# Antibody variants against an RNase H domain

The target was an RNase H type-1 domain-containing protein from the bacterial candidate phyla. Its site spanned a helical face, an adjoining strand and nearby loops, and the binder was an antibody Fv.

Target sequence: MTERVKVNCDGGSRGNPGPSALGVVITTKDGQIIEEFGEYLGEQTNNYAEYSAVIKALEKLRDLNILDADFYLDSELIVKQLNGIYKVKHENIKPLNAAVNELLSGMNVTFTHVYRKDNKEADALVNEVLDSKR

Starting design: VH: EVTLKESGPALVKPTQTLTLTCTFSGFDAKDKLVSIGWIRQPPGKALEWLANIFGPKYKIYNPSLKNRLTISKDTSKNQVVLTMTNMDPVDTATYYCARYKYLDQIVWGQGTMVTVSS VL: DIQMTQSPSSLSASVGDRVTITCLASEDIEKQLAWYQQKPGKAPKLLIYAASSLQSGVPSRFSGSGSGTDYTLTISSLQPEDFATYYCQQQYNYRWTFGGGTKVEIK

Computed backbone of the complex, before any changes:
């Protein structure tokens, strides 16, 4: 845990609400894959899936004893909520936001918005999971 | 298989404090996407939600009962505990615990009947 | 809180009848609504979630519809085992509220 890692997160729903999945890619600064995974979430919303991806990534980082990370998401809304710029108003998302804040204790983490073209690997994991459920 | 089982006294006197324990299995007690909640049903009446807990810190209470309720979770014991103060005969009900993940199915315990009388 | 108004409070029906139960929410709940069946002495059984999604193992004669504030549970051909009390529940937030129930009785 001597070096900051990159974490790319994506979550998505087909239908919103609808079949949903998350995708996470954790890499070294020079691009070596440390961990990547997708997970089916059942019938959920896009925002739920995005928050779930962040939560699962943070849990994975703790399992790996990695406390320093730069997170990248393609949702500007979620990034602003995670950075405290936007208030979380939706009651169904408040517990997930609180879970992220609890997991962040003792960690040095940033959240940055990126365009989808710069989040392709995480997006591909989401689609692979959703396609496997068809 | 997800299971939940309620335990606690069948009879409580007016003004006493009720303590109910939900013991669960079949899912990760530390999963922060999952809530465990309590619902009650007076005989012959509608269901009434009491409280939900996500992890050890995020708790939501029915506003009409908030001053009487406390919910807590012990992940090491796979238990959620509900405490309700100042019991009254109108609180006689079957009390259920339930596991919920947003927009997913709720899994209910079998319920435990609590009668409040002198 | 989101109030759920369920109607009718009771109905009598014969085997084979089409039964419709209505649930009105006091605000838009974006199809985040569940329907339950409950028999005496038993916990509620989930029938429908997300307004129209059929829970696994539930017969296809049960269906749900609606959006916004107006939701409907339909039993297309009532069977003897369907005589029970039915509840709607909003799942829009974690301050769950339930309809008052509809008792379906044999006639």
């Amino acid at each position: 845990m001597t070096e900051r890692v990159k974490v790319n997160c994506d979550g998505g729903s087909r239908g919103n609400p609808g079949p949903s999945a998350l995708g996470v890619v954790i890499t070294t600064k020079d691009g070596q894959i440390i961990e990547e995974f997708g997970e089916y979430l059942g019938e959920q919303t896009n925002n739920y899936a995005e928050y779930s991806a962040v939560i699962k990534a943070l849990e994975k980082l703790r399992d790996l004893n990695i406390l320093d990370a730069d997170f990248y998401l393609d949702s500007e809304l979620i990034v602003k909520q995670l950075n405290g710029i936007y208030k979380v108003k939706h009651e169904n998302i408040k517990p997930l936001n609180a879970a992220v804040n609890e997991l962040l204790s003792g960690m040095n983490v940033t959240f940055t918005h990126v365009y989808r073209k710069d989040n392709k690997e995480a997006d591909a994991l989401v689609n692979e999971v959703l396609d496997s459920k068809r | 298989e997800v299971t939940l089982k309620e335990s606690g006294p069948a009879l409580v006197k007016p003004t006493q404090t009720l303590t109910l324990t939900c013991t669960f299995s079949g899912f990760d007690a530390k999963d922060k996407l999952v809530s465990i909640g309590w619902i009650r049903q007076p005989p012959g009446k509608a269901l009434e939600w009491l409280a939900n807990i996500f992890g050890p810190k995020y708790k939501i209470y029915n506003p009409s009962l908030k001053n009487r309720l406390t919910i807590s979770k012990d992940t090491s014991k796979n238990q959620v505990v509900l405490t309700m103060t100042n019991m009254d005969p109108v609180d006689t009900a079957t009390y259920y615990c339930a596991r919920y993940k947003y927009l997913d199915q709720i899994v209910w315990g079998q319920g435990t009947m609590v009668t409040v009388s002198s | 809180d989101i109030q759920m108004t369920q109607s009718p409070s009771s109905l009598s029906a014969s085997v084979g009848d089409r039964v419709t139960i209505t649930c009105l929410a006091s605000e838009d709940i974006e199809k985040q609504l569940a329907w339950y069946q409950q028999k005496p002495g038993k916990a509620p059984k989930l029938l429908i979630y997300a307004a129209s999604s059929l829970q696994s193992g539930v017969p296809s004669r049960f269906s749900g519809s609606g959006s916004g504030t107006d939701y409907t549970l339909t039993i297309s051909s009532l069977q003897p085992e369907d005589f029970a009390t039915y509840y709607c529940q909003q799942q829009y937030n974690y301050r769950w509220t339930f309809g008052g129930g509809t008792k379906v009785e044999i006639k």

All structures and binding outcomes here were computed, not measured. Numbering is sequential along each chain. H: and L: mark the antibody's heavy and light chains, and target residues have no prefix.

At the start, CDR-H1 and CDR-H2 lay against the helices, CDR-H3 reached the strand around E43 and Q44, and CDR-L3 met the loop from H90 to N92.

## Trial 1: H:D to K at position 31, H:D to N at position 104

With these edits, predicted binding weakened sharply. H:D31 had made no steady contact, and H:D104 had only grazed Q44. The variant could not be placed reliably, and those sparse contacts did not explain the loss.

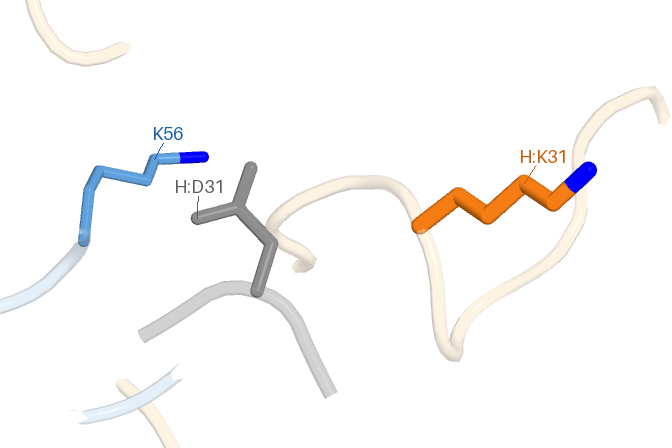
H:D31 (gray) to K (orange), overlaid on the earlier pose, with target K56 (blue). These views use one predicted model apiece and draw its polar contacts as dashes; the text goes by what most predictions agree on, which may be fewer bonds.

## Trial 2: H:L to K at position 103, L:Y to T at position 92

This variant was predicted to bind far more weakly than the current lead, still the starting design. H:L103 had rested against P17, E43 and Q44, while L:Y92 had touched H90 and made a backbone hydrogen bond to N92. No dependable pose emerged, but either edit could have cost nonpolar packing.

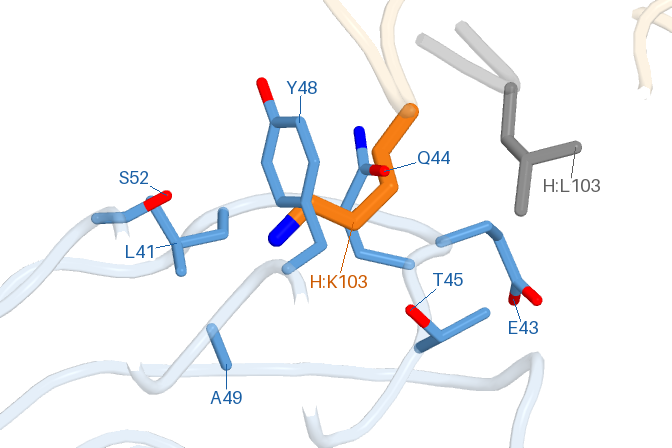
H:L103 to K, overlaid on the earlier pose, near E43, Q44 and Y48.

## Trial 3: H:L to Y at position 33, H:K to I at position 101

For this pair, the computed verdict was strongly unfavorable. H:L33 had sat against S52 and L96, and H:K101 had brushed L41, Q44 and Y48. Tyrosine may have crowded the helices, though the pose was too uncertain to tell.

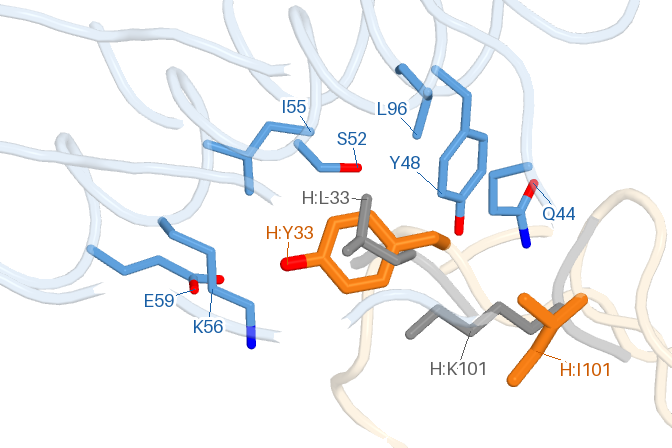
H:L33 to Y and H:K101 to I, with Q44, Y48, S52 and L96.

## Trial 4: H:Y to G at position 58, L:Y to I at position 94

With both tyrosines replaced, modelled binding fell steeply. H:Y58 had covered K94, P95 and A98, and L:Y94 had met N92 and P95. No trustworthy pose remained, perhaps because too much packing around P95 was removed.

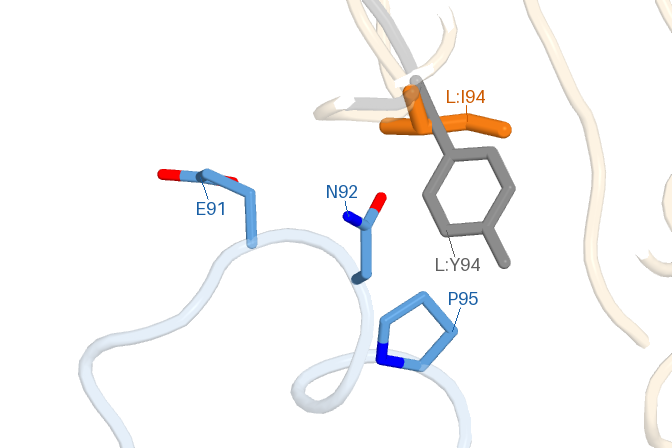
L:Y94 to I, overlaid on the earlier pose, with E91, N92 and P95.

## Trial 5: H:K to R at position 32, L:Q to L at position 91

This variant was a stronger predicted binder than the current lead. H:R32 kept the lysine's packing on A99 and L103 but formed its salt bridge with E59 instead of E102, which H:K57 now touched. L:Q91 had skimmed N92, and leucine made no steady contact. Arginine's broad charged group plausibly suited this acidic patch, although neither edit was tested alone. Both were carried forward.

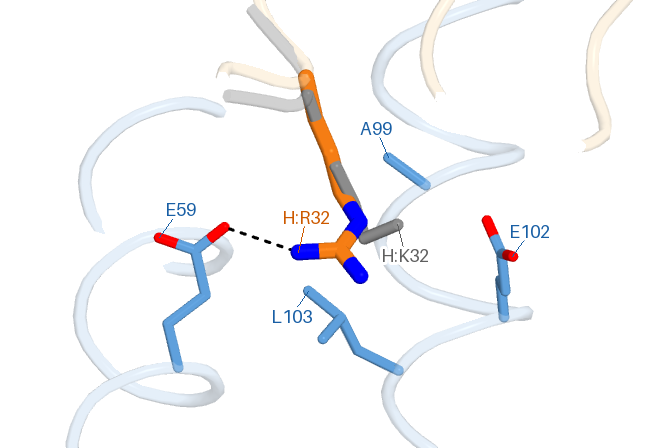
H:K32 to R, with E59, A99, E102 and L103.

## Trial 6: H:L to D at position 103

For aspartate here, the predicted verdict was heavily unfavorable. Leucine had packed against P17 and Q44, whereas the variant had no reliable pose. A short, charged side chain probably covered proline poorly and may have been repelled by E43.

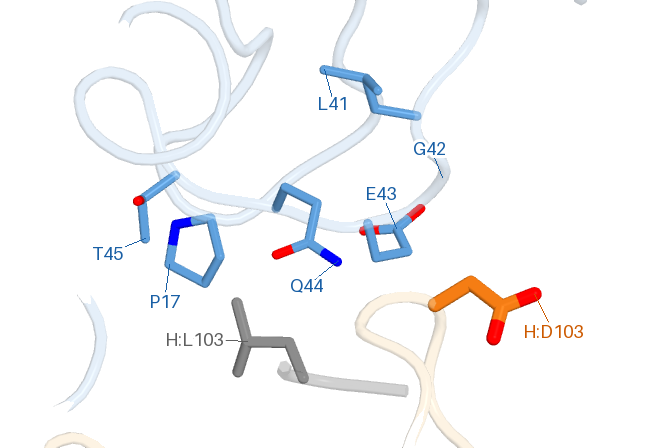
H:L103 to D, overlaid on the earlier pose, with P17, E43 and Q44.

## Trial 7: L:N to W at position 93

With tryptophan in this CDR-L3 position, predicted binding weakened. Both side chains leaned on E91, so the large ring found no new partner. The contacts did not otherwise explain the decline.

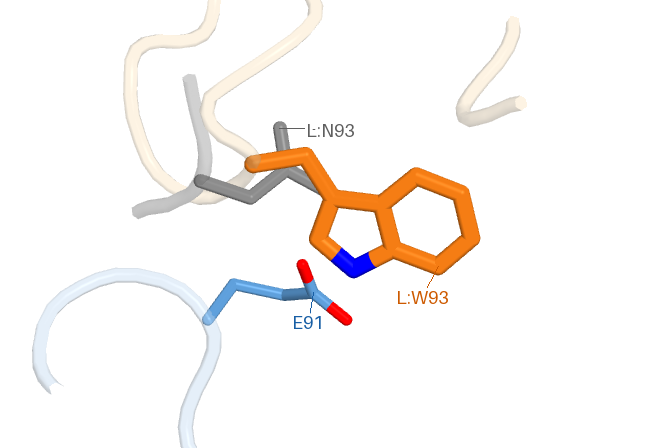
L:N93 to W, with E91.

## Trial 8: H:Y to F at position 102, L:Y to L at position 94

This variant was predicted to bind far more strongly than the current lead. H:F102 packed against Q44, Y48 and N92, giving up the tyrosine's hydrogen bond to N92 and the backbone bond to Q44. L:L94 preserved contact with E91, N92 and P95.

Meanwhile, H:D104 settled against G42 and E43 and hydrogen-bonded to the E43 backbone. A closer fit along the strand may have outweighed the lost bonds, but the credit belonged to the pair. Both edits were kept.

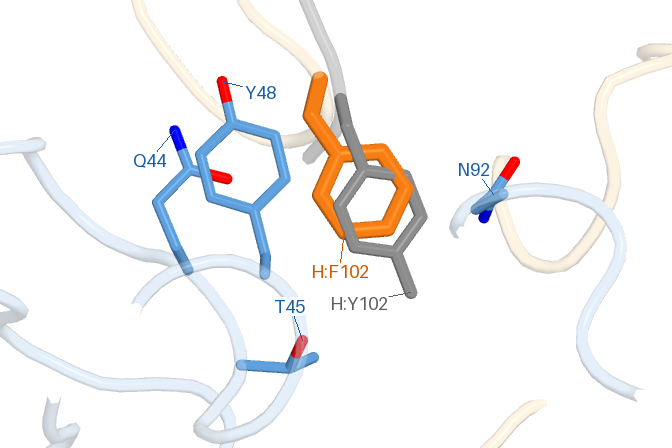
H:Y102 to F, with Q44, T45, Y48 and N92.

## Trial 9: H:F to W at position 54, L:S to T at position 53

For these conservative edits, the computed verdict was about neutral. Tryptophan retained the phenylalanine's contact with P95 but not L96. Threonine still touched E43, without the serine's hydrogen bond. The lost contacts seemed dispensable in this combination, and the current lead stayed.

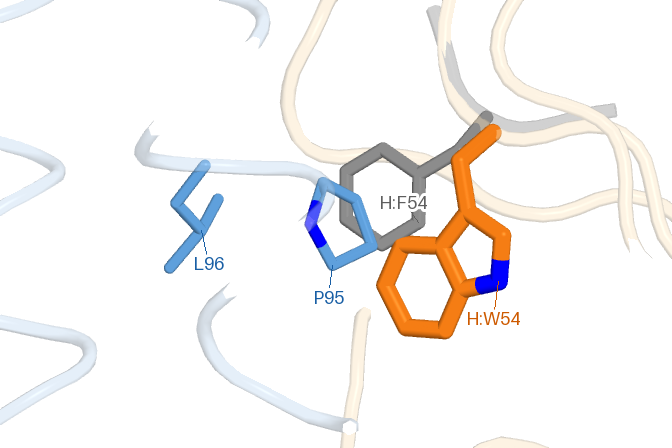
H:F54 to W, with P95 and L96.

## Trial 10: H:Y to M at position 58

With methionine here, predicted binding dropped greatly. Tyrosine had spanned K94, P95 and A98, but methionine reached only P95. Some contacts appeared elsewhere, yet H:D104 lost its hold on G42 and E43. The flat ring may therefore have helped to position the whole antibody.

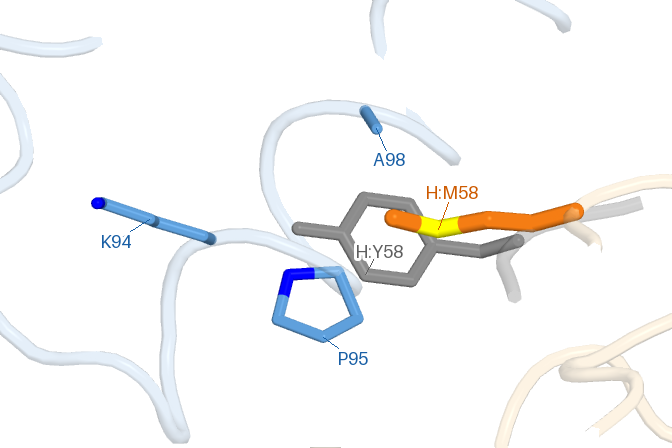
H:Y58 to M, with K94, P95 and A98.

## Trial 11: H:D to T at position 104, L:E to L at position 30

This variant was a much weaker modelled binder than the current lead. Threonine lost the aspartate's packing and hydrogen bond along the strand. L:L30 lay against P17, which glutamate had only grazed, but L:K31 left P17, L:Y49 left E43, and the H:K57 salt bridge to E102 disappeared. Losing the strand anchor was a plausible cause, though it was not isolated.

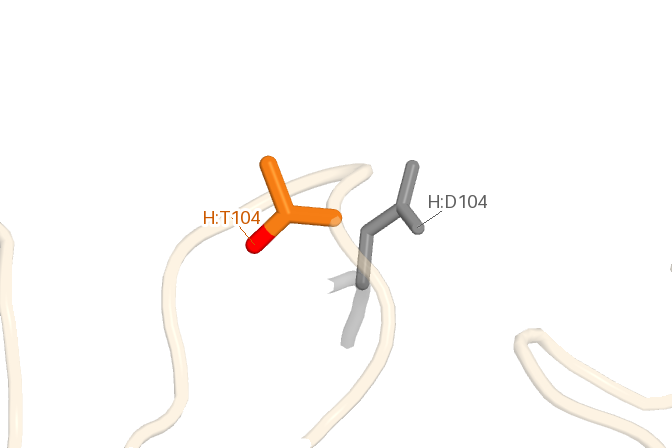
H:D104 to T, with the old binder overlaid on the new pose and no target residue close enough to draw.

## Trial 12: H:Y to I at position 58, H:L to F at position 103

For this combination, the predicted verdict was strongly unfavorable. Isoleucine touched A98 and A99, abandoning K94 and P95. Phenylalanine spread over P17, E43, Q44 and T45 without the earlier backbone bond to Q44. The pose shifted and H:D104 lost its hydrogen bond, suggesting that the extra packing could not make up for poorer alignment.

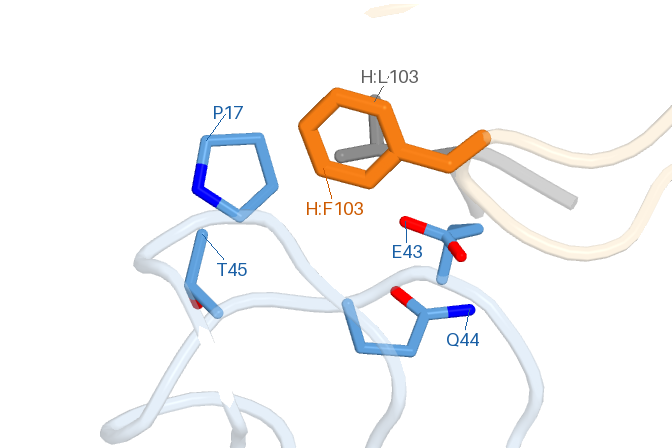
H:L103 to F, with P17, E43, Q44 and T45.

## Trial 13: H:F to S at position 102

With serine here, predicted binding improved. Phenylalanine had contacted Q44, Y48 and N92, whereas serine lay along G42, E43 and Q44. In this variant, H:L103 bonded backbone to backbone with E43. A small residue probably let CDR-H3 lie closer to the strand, and the edit joined the current lead.

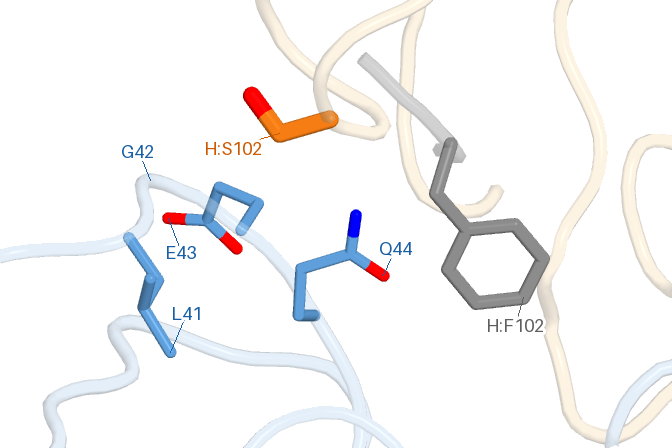
H:F102 to S, with the old binder overlaid on the new pose, beside L41 through Q44.

## Trial 14: H:Y to L at position 58

The leucine variant was a weaker predicted binder than the current lead. It kept P95 but lost A98, and H:S102 slipped off E43. New contacts were mixed: L:E30 bonded to H90 and H:D31 paired with K56, but H:K101 also approached that positive charge. Like methionine, leucine apparently could not match the ring's coverage.

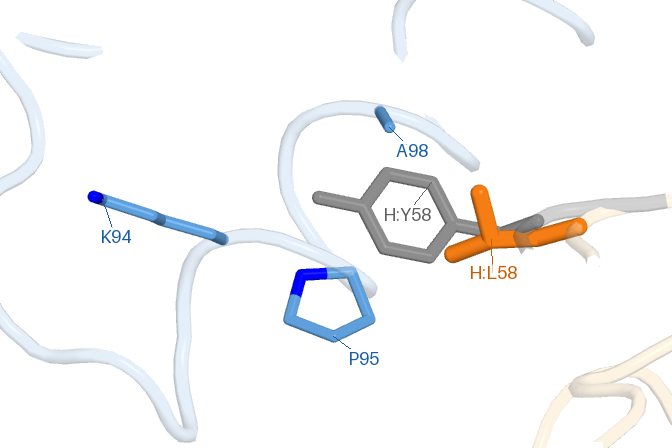
H:Y58 to L, with K94, P95 and A98.

## Trial 15: H:Y to F at position 100, H:S to P at position 102

For these CDR-H3 edits, the computed verdict was very unfavorable. Lacking a hydroxyl, H:F100 lost the hydrogen bond to Q44. Proline traded the serine's strand packing for Y48 and a backbone bond to Q44. The backbone bonds from H:K101 to Q44 and H:L103 to E43 vanished, as did the H:K57 salt bridge. Either edit could have unseated the loop.

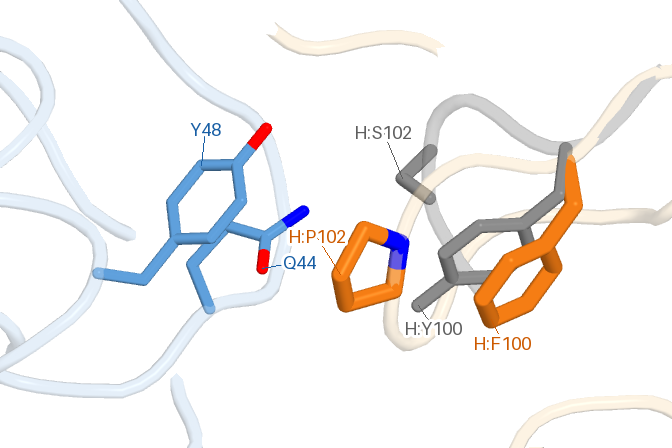
H:Y100 to F and H:S102 to P, with the old binder overlaid on the new pose, beside Q44 and Y48.

## Trial 16: H:S to P at position 102, H:L to I at position 103

With this pair, predicted binding weakened greatly. Proline again exchanged strand packing for Y48 and a backbone bond to Q44. Isoleucine kept P17 and E43 and added Q44, but lost the backbone pairing with E43. H:Y100, although unchanged, lost its bond to Q44, as did H:K101. The recurring pattern suggested that rigid proline distorted the loop, though it was never tried alone.

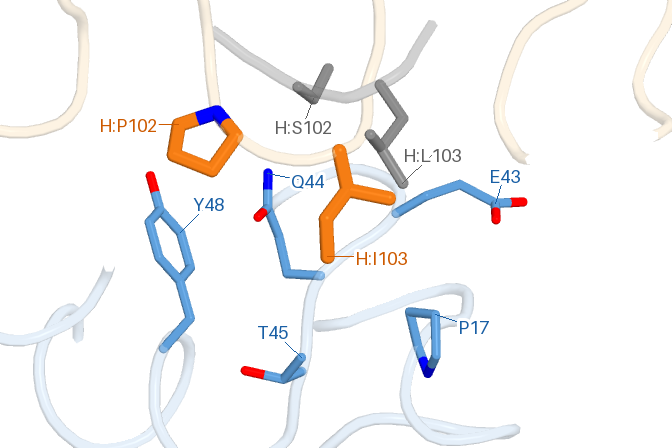
H:S102 to P and H:L103 to I, with the old binder overlaid on the new pose, beside P17, E43, Q44 and Y48.

## What this target wants from a binder

The best design came from trial 13 and was predicted to bind far better than the start, with a confidently modelled interface. It carried H:R32, H:S102, L:L91 and L:L94.

Final design: VH: EVTLKESGPALVKPTQTLTLTCTFSGFDAKDRLVSIGWIRQPPGKALEWLANIFGPKYKIYNPSLKNRLTISKDTSKNQVVLTMTNMDPVDTATYYCARYKSLDQIVWGQGTMVTVSS VL: DIQMTQSPSSLSASVGDRVTITCLASEDIEKQLAWYQQKPGKAPKLLIYAASSLQSGVPSRFSGSGSGTDYTLTISSLQPEDFATYYCQQLYNLRWTFGGGTKVEIK

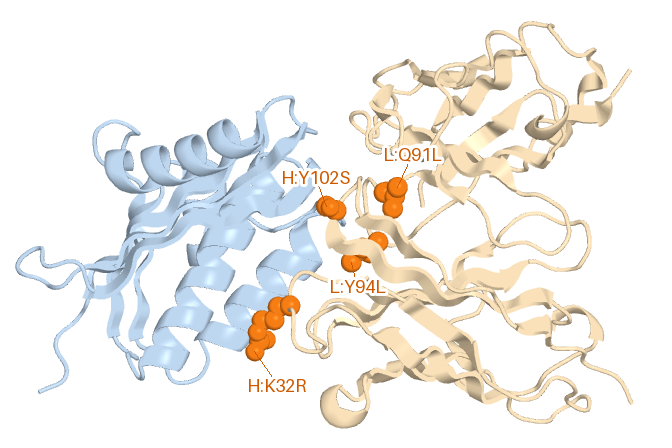
The final complex, with the target pale blue, the binder pale orange and side chains that differ from the start as orange spheres.

Along the G42 to Q44 strand, the predictions favored a close-fitting CDR-H3: a small serine at H:102, leucine at H:103 against P17, and hydrogen bonds involving H:Y100, H:D104 and the loop's backbone.

On the helices, they favored tyrosine at H:58 across P95 and A98, with an aromatic residue at H:54 and leucine at L:94 also covering P95. Positive H:R32 and H:K57 complemented the acidic patch of E59 and E102. Support for H:R32, L:L91 and L:L94 came only from paired edits.

Single edits argued against methionine or leucine at H:58, aspartate at H:103 and tryptophan at L:93. Paired edits also cautioned against proline at H:102 and against replacing H:D104. Overall, the predictions favored fit along the strand and coverage of P95 over added bulk.